# Substitutions in a minibinder against a Bacteroidia O-methyltransferase

The starting design was a 65-residue minibinder with three helices, modelled against an O-methyltransferase from Bacteroidia.

Target sequence: MEWNAELEEYMMAHSEPEPAVLAELRRATHLQVMRPRMLSGNMQGQFLKLICRMTGAKRVLEIGTYTGYAAISMALALPEGGKLYTIDINDEIEDFTRAYIEKSGLGEKICFLLGDACTVIPTLEEQFDVVFIDADKRQYSDYYRLVFDKLRPGGIIIADDVLWEGKVVKEARDAQTKGILDFNERVAADERVEKVILPVRHGLMLIRKK

Starting binder: RKRYKKISKEDLDELLEIYRKHFPDFRLEDGKPLFKSVEEMIEFLKNLPPPALNYLLRFYRRRFR

This is the structural model for those sequences.
């Protein structure tokens, strides 16, 4: 779908307003980039927040923290006593991300874990209601395998970038493309889940554990 | 718990000069300026959390060496 500024303004005007802390975070994230690029924004944030509310999520796992935008969006949906674990291997922006988690007022709900997700996930003794995957494309199948038994029956996995800039239907066979192809094929063949790929941004896969 | 270091006046002035020099480079995806003016951008920067300011300074020092 081809977006334009008028349609974007219309959608924003008819959606939940962006929380002030997330608007600040988004603008501050742009200050790290001297050229325009697409970043997470209120539409994806509100979508993730709504999924968490619709499922009654109390335990959420995010793989790929980055600036904390999605983590904060989802944590806004958590009830008292709710917990979101978010994992990132990149320590370069850790202080930036922790500052915004604190400023959001959600520090008691968000547990930011610095490390390799494949090492960290097995140490988590939780049963998750929602899992959001947006990290190393080469490891999506590994993340899926590691989280599956930690996801409650009826729980949801949301995987971002599953169309990988359209490369999934091209002849390119780089490691990232191979990783996404393997993940998509594995999920498609998995009779333990319901699944759909939505044509949002670079492809969003919704996966429900039976 | 990590303790956040406050940005010194000298470091803040350095960071603000970087942003003044490069103001035209900060844009939205549609090509519009991220801020309406240099003054708006500078005021926004001054109100960021200290860890965010310290990160941005380290980021641009590496880029402009």
């Amino acid at each position: 779908m081809e977006w334009n500024a008028e349609l974007e303004e219309y959608m924003m005007a008819h959606s939940e307003p962006e929380p002030a802390v997330l608007a600040e975070l988004r603008r501050a994230t742009h200050l790290q980039v001297m050229r325009p690029r697409m970043l997470s924004g209120n539409m994806q944030g509100q979508f993730l927040k709504l999924i968490c509310r619709m499922t009654g999520a109390k335990r959420v796992l995010e793989i790929g923290t980055y600036t904390g935008y999605a983590a904060i969006s989802m944590a806004l949906a958590l009830p008292e006593g709710g917990k979101l674990y978010t994992i990132d291997i990149n320590d370069e922006i850790e202080d930036f991300t922790r500052a915004y988690i604190e400023k959001s007022g959600l520090g008691e709900k968000i547990c930011f874990l610095l490390g390799d997700a494949c090492t960290v996930i097995p140490t988590l003794e939780e049963q998750f209601d929602v899992v959001f995957i947006d990290a190393d494309k080469r490891q999506y199948s590994d993340y899926y395998r590691l989280v599956f038994d930690k996801l409650r029956p009826g729980g949801i996995i949301i995987a971002d970038d599953v169309l990988w800039e359209g490369k999934v239907v091209k002849e390119a066979r780089d490691a990232q493309t191979k990783g996404i192809l393997d993940f998509n094929e594995r999920v498609a063949a998995d009779e333990r889940v319901e699944k759909v790929i939505l044509p949002v941004r670079h492809g969003l896969m919704l996966i429900r554990k039976k | 718990r990590k303790r956040y270091k406050k940005i010194s006046k000298e470091d803040l002035d350095e960071l603000l000069e970087i942003y003044r020099k490069h103001f035209p480079d900060f844009r939205l995806e549609d090509g519009k300026p991220l801020f309406k003016s240099v003054e708006e951008m500078i005021e926004f920067l001054k109100n960021l959390p200290p860890p965010a300011l310290n990160y941005l300074l380290r980021f641009y020092r590496r880029r402009f060496r």

The binder gathered Tyr19, Phe26, Leu34, Phe44, Leu45 and Leu56 around the target's Leu31, whose backbone also formed hydrogen bonds with binder Tyr19 and Tyr60. The binder's third helix lay across target Gln32 and the stretch from Glu92 to Ala99. Salt bridges joined binder Glu40 to target Arg27, and binder Arg62 to target Glu92.

All structures and binding outcomes here were computed, and none was measured. Each mutant was made from, and compared with, the best design so far, called the reference.

## p.Leu28Met

The p.Leu28Met mutant came out about level with the starting design in the prediction and was not kept. In this binder loop, leucine had only grazed target Pro36, and the more flexible methionine only grazed Arg26 and His30. Neighbouring binder Glu29 traded target Met38 for His30, and the salt bridge to target Arg27 was lost, with little net effect.

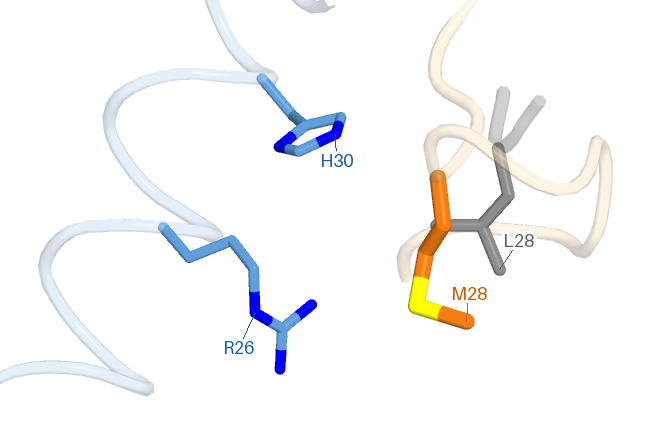
Binder p.Leu28Met, with the old side chain in gray, the new one in orange, and target Arg26 and His30 in blue. Here and below, any dashes link polar atoms that lie close in one sampled model; the text goes by what most predictions agree on, which may be fewer bonds.

## p.Leu45Phe

Predicted affinity was lower with p.Leu45Phe, in the binder's second helix, so leucine stayed. Both side chains rested against target Leu31, but in the mutant, binder Tyr19 lost its hydrogen bond to that residue and Phe26 lost contact with it. The larger ring may have crowded the cluster, outweighing new contacts with target Lys103.

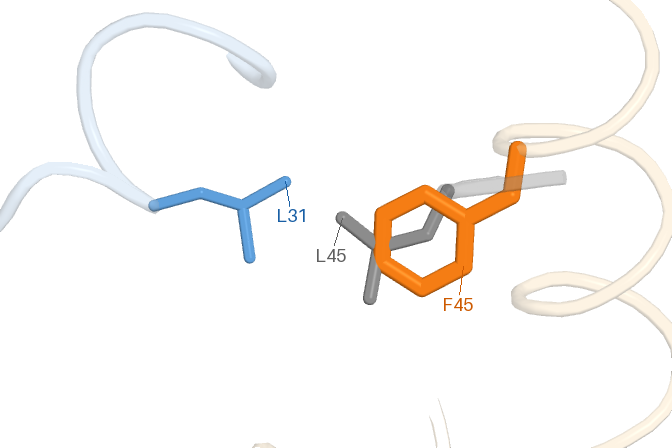
Binder p.Leu45Phe beside target Leu31.

## p.Leu48Ile

With p.Leu48Ile, the design came out ahead in the prediction and became the reference. Leucine, in the loop before the binder's third helix, had touched target Glu24 and Ala28, whereas isoleucine kept only Glu24. On either side of it, however, binder residues engaged target Lys103: Asn47 through a backbone hydrogen bond and Pro49 through packing. Isoleucine branches closer to the backbone, which may have favored a loop shape suited to this surface.

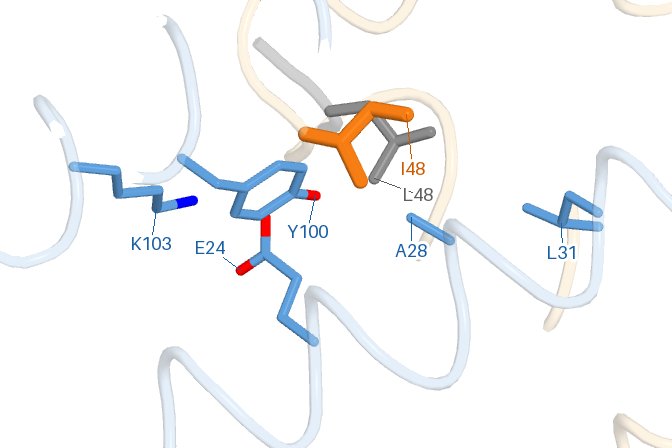
Binder p.Leu48Ile among target Glu24, Ala28, Leu31, Tyr100 and Lys103.

## p.Asp25Ile

The loop substitution p.Asp25Ile fell behind the new reference in the prediction and was dropped. Aspartate had lain against target Met34, while isoleucine met Val33, whose backbone gained a hydrogen bond from binder Tyr60. These contacts do not explain the setback, though a small, charged residue may suit this loop better than a branched, greasy one.

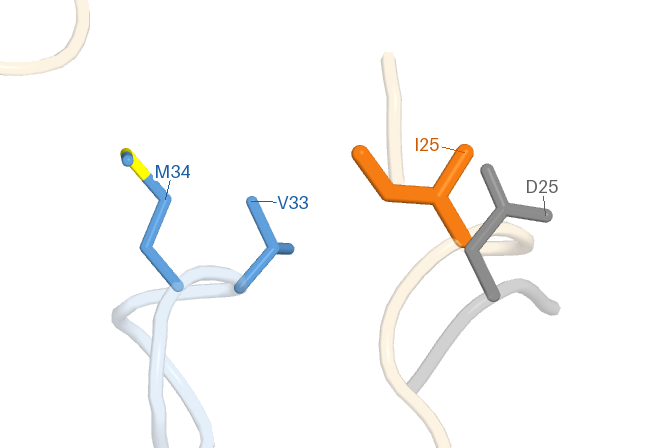
Binder p.Asp25Ile with target Val33 and Met34.

## p.Ile42Arg

Predicted affinity rose with p.Ile42Arg, which was carried forward. Neither residue made steady contact with the target from this spot in the second helix. Elsewhere, binder Phe23, Leu28 and Ala52 picked up target Met34, His30 and Tyr100, respectively, while some contacts around target Leu31 were lost. Arginine generally suits helices and water better than isoleucine, so the benefit may have come indirectly, through the binder's own structure.

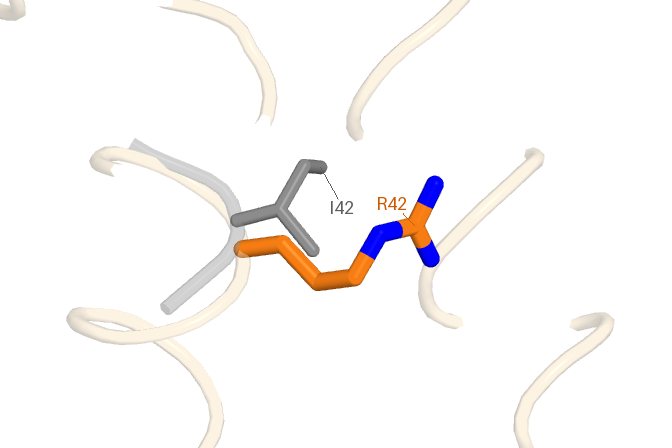
Binder p.Ile42Arg, with no target residue close enough to draw.

## p.Arg1Met

At the binder's N-terminus, p.Arg1Met lowered predicted affinity, leaving the reference unchanged. It removed a positive charge, but neither side chain had a steady partner on the target, and the contacts offer no explanation.

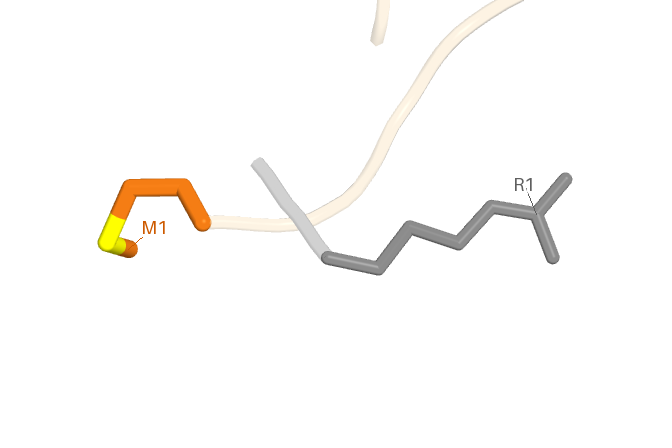
Binder p.Arg1Met, with no target residue within drawing distance.

## p.Leu45Met

The p.Leu45Met mutant came out far behind in the prediction and was discarded. In the reference, leucine only brushed target Leu31; with methionine, the binder could not be placed on the target with confidence, so its contacts are unknown. Since phenylalanine had also fared poorly, leucine's particular shape may help support the binder's hydrophobic cluster.

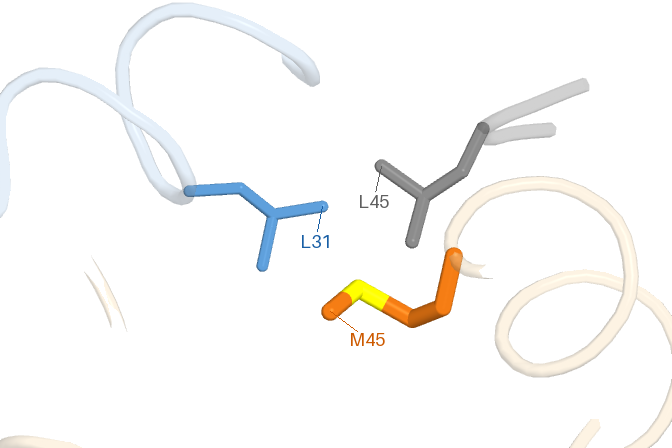
Binder p.Leu45Met near target Leu31.

## p.Pro51Ala

Early in the third helix, p.Pro51Ala gave lower predicted affinity and was not adopted. Proline had nestled against target Asp95 and Ala99, which the smaller alanine scarcely reached. The ring probably supplied both packing surface and a rigid start to the helix.

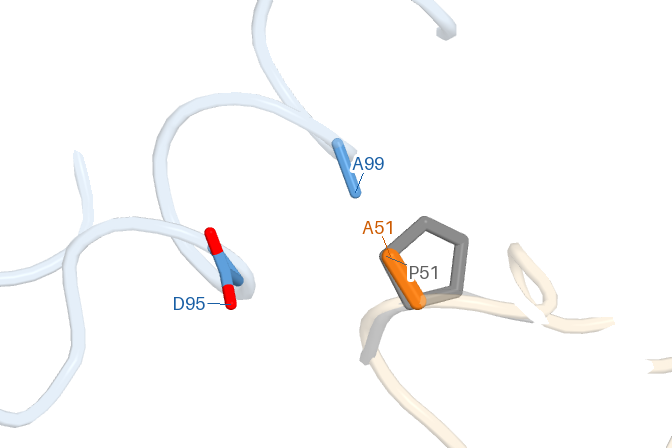
Binder p.Pro51Ala facing target Asp95 and Ala99.

## p.Arg27Pro

The prediction put the binder loop mutant p.Arg27Pro behind the reference, so arginine remained. It had only skimmed target Pro36, whereas proline settled against Leu31, and binder Glu29 gained a salt bridge to target Arg26. Yet binder Phe23 and Leu28 let go of target Met34 and His30, and binder Tyr4 lost a hydrogen bond to target Asp95. Proline's restricted backbone may have reshaped the loop at its neighbours' expense.

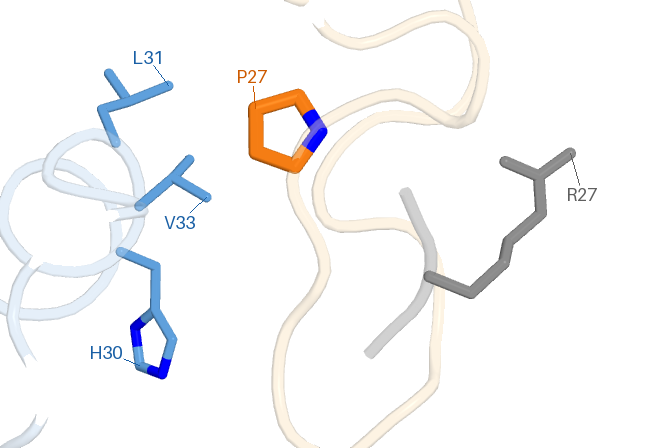
Binder p.Arg27Pro near target His30, Leu31 and Val33, with the old binder laid onto the new pose.

## p.Asp30Asn

Predicted affinity was far lower with p.Asp30Asn, which was set aside. Neither loop residue touched the target steadily, and a gained contact between binder Phe44 and target Leu31 does not explain the drop. The two side chains are similar in shape, so the negative charge may have mattered, perhaps by stabilizing the loop.

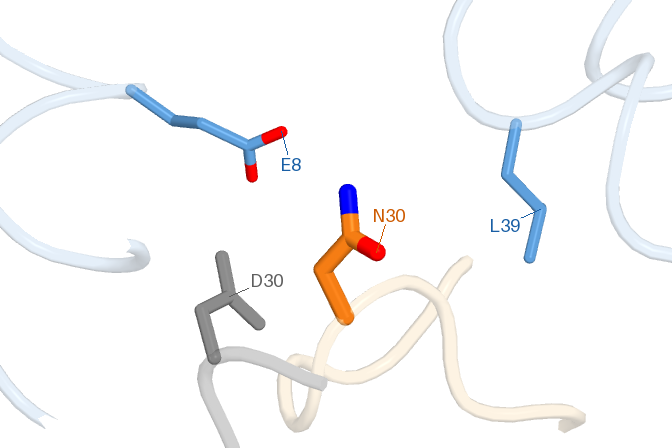
Binder p.Asp30Asn with target Glu8 and Leu39, the old binder overlaid on the new pose.

## p.Phe64Tyr

Near the binder's C-terminus, p.Phe64Tyr came out ahead in the prediction and became the reference. Phe64 had touched target Met34 in the starting design but by now had no steady target contact, and tyrosine had none either. Binder Leu28 lost touch with target His30. The contacts leave the gain unexplained, although the added hydroxyl could make an exposed ring more compatible with water.

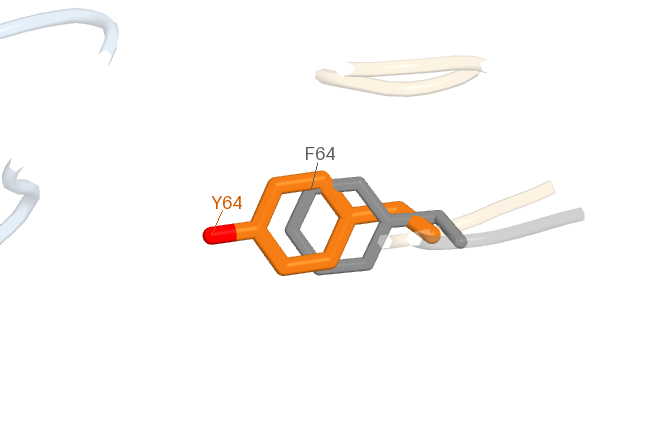
Binder p.Phe64Tyr, with no target residue near enough to show.

## p.Arg27Pro with Tyr64 present

On the updated reference, p.Arg27Pro again lowered predicted affinity and was dropped. As before, arginine's light touch on target Pro36 gave way to proline resting on Leu31. This time binder Tyr19 and Phe23 lost target Met34, and binder Phe26 lost target Arg35. Both attempts suggest that one residue's new contact can be outweighed by disruption around it.

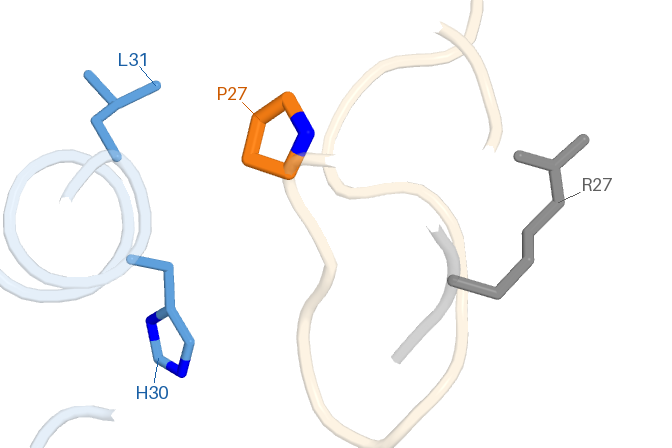
Binder p.Arg27Pro beside target His30 and Leu31, with the old binder superimposed on the new pose.

## p.Arg1Met with Tyr64 present

Repeating p.Arg1Met also left the design behind in the prediction, and the reference stood. Neither residue held a steady target contact, but binder Phe26 and Glu29 came away from target Pro36, breaking Glu29's backbone hydrogen bond. That loss may have contributed, though its link to the terminus is unclear.

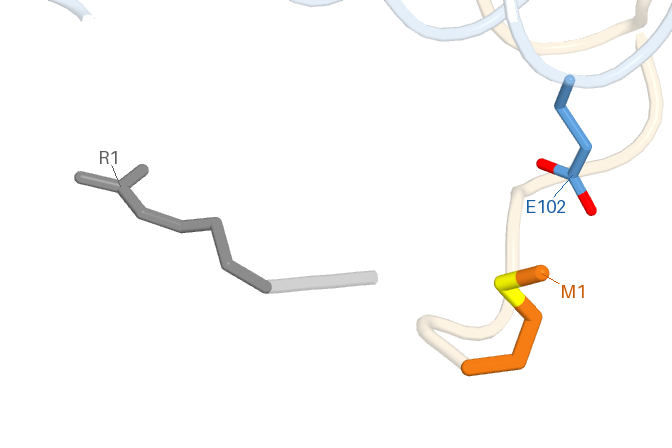
Binder p.Arg1Met and target Glu102, with the old binder laid onto the new pose.

## p.Tyr55Ala

In the third helix, p.Tyr55Ala sent predicted affinity far lower, so tyrosine stayed. Its broad side chain had spanned target Gln32, Glu92, Ile93 and Phe96, while alanine hardly reached Gln32. Removing the ring probably left a gap where two stretches of the target meet. The binder also lost contacts along target Met34, Arg35 and Pro36.

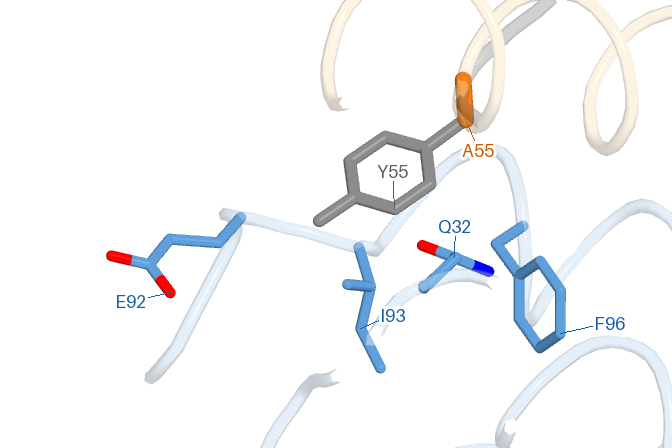
Binder p.Tyr55Ala with target Gln32, Glu92, Ile93 and Phe96.

## p.Ile48Leu

The reversion p.Ile48Leu came out far behind in the prediction, and isoleucine was retained. Both side chains touched target Glu24. With leucine, binder Tyr55 gained a hydrogen bond to target Gln32, but binder Phe26 lost target Arg35 and Pro36, and binder Glu29 lost its backbone hydrogen bond to that proline. The swap favored isoleucine in both directions, plausibly by influencing how the whole binder sat.

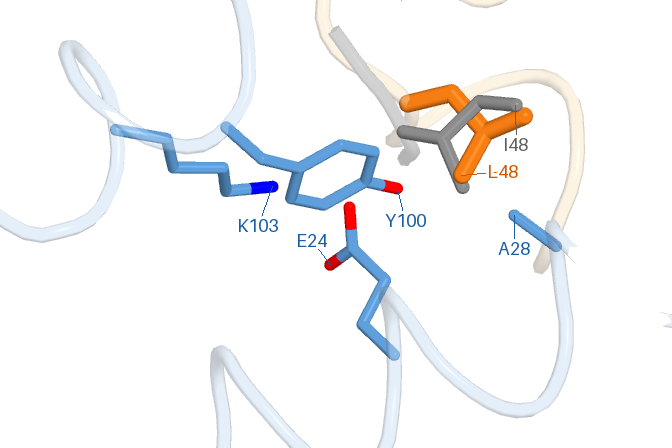
Binder p.Ile48Leu among target Glu24, Ala28, Tyr100 and Lys103.

## The final design: p.Ile42Arg + p.Leu48Ile + p.Phe64Tyr

The best design combined these three substitutions, and its predicted affinity was far higher than the starting design's. Its interface was modelled with confidence, although of the new residues only Ile48 touched the target steadily.

Final binder: RKRYKKISKEDLDELLEIYRKHFPDFRLEDGKPLFKSVEEMREFLKNIPPPALNYLLRFYRRRYR

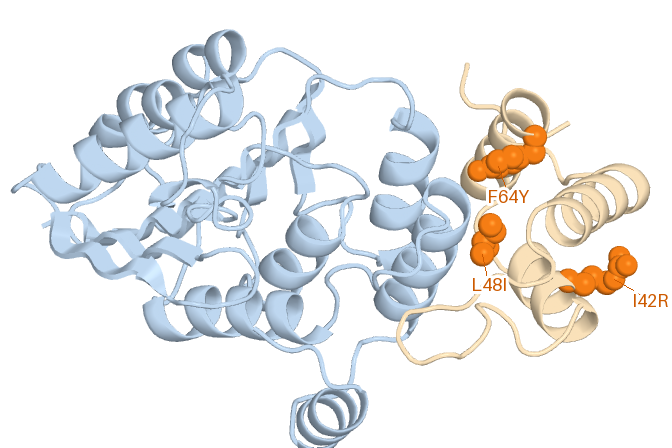
The final complex, with the target in pale blue, the binder in pale orange, and the side chains from p.Ile42Arg + p.Leu48Ile + p.Phe64Tyr as orange spheres.

## What this target wants from a binder

The predictions favor hydrophobic and aromatic cover for target Leu31, supplied by binder Tyr19, Leu34, Phe35, Leu56 and Tyr60, and for target Met34, supplied by binder Tyr19, Phe23 and Phe26. Next to these, they favor a loop that lets binder Phe26 and Glu29 reach target Pro36. The salt bridges from binder Glu40 to target Arg27 and binder Arg62 to target Glu92 also appear in the final model, though neither was tested by substitution.

Across the rest of the site, the predictions favor a large aromatic side chain at binder position 55, bridging target Gln32 and Phe96, and proline at 51 against target Asp95 and Ala99. Shape matters even among similar residues: leucine is preferred at binder position 45, but isoleucine at 48. Away from direct contact, they favor binder Arg1, Asp30, Arg42 and Tyr64, for less certain reasons.

In the binder, the predictions argue against trimming Pro51 or Tyr55 to alanine, putting phenylalanine or methionine at 45, and altering the long loop with isoleucine at 25, proline at 27 or asparagine at 30.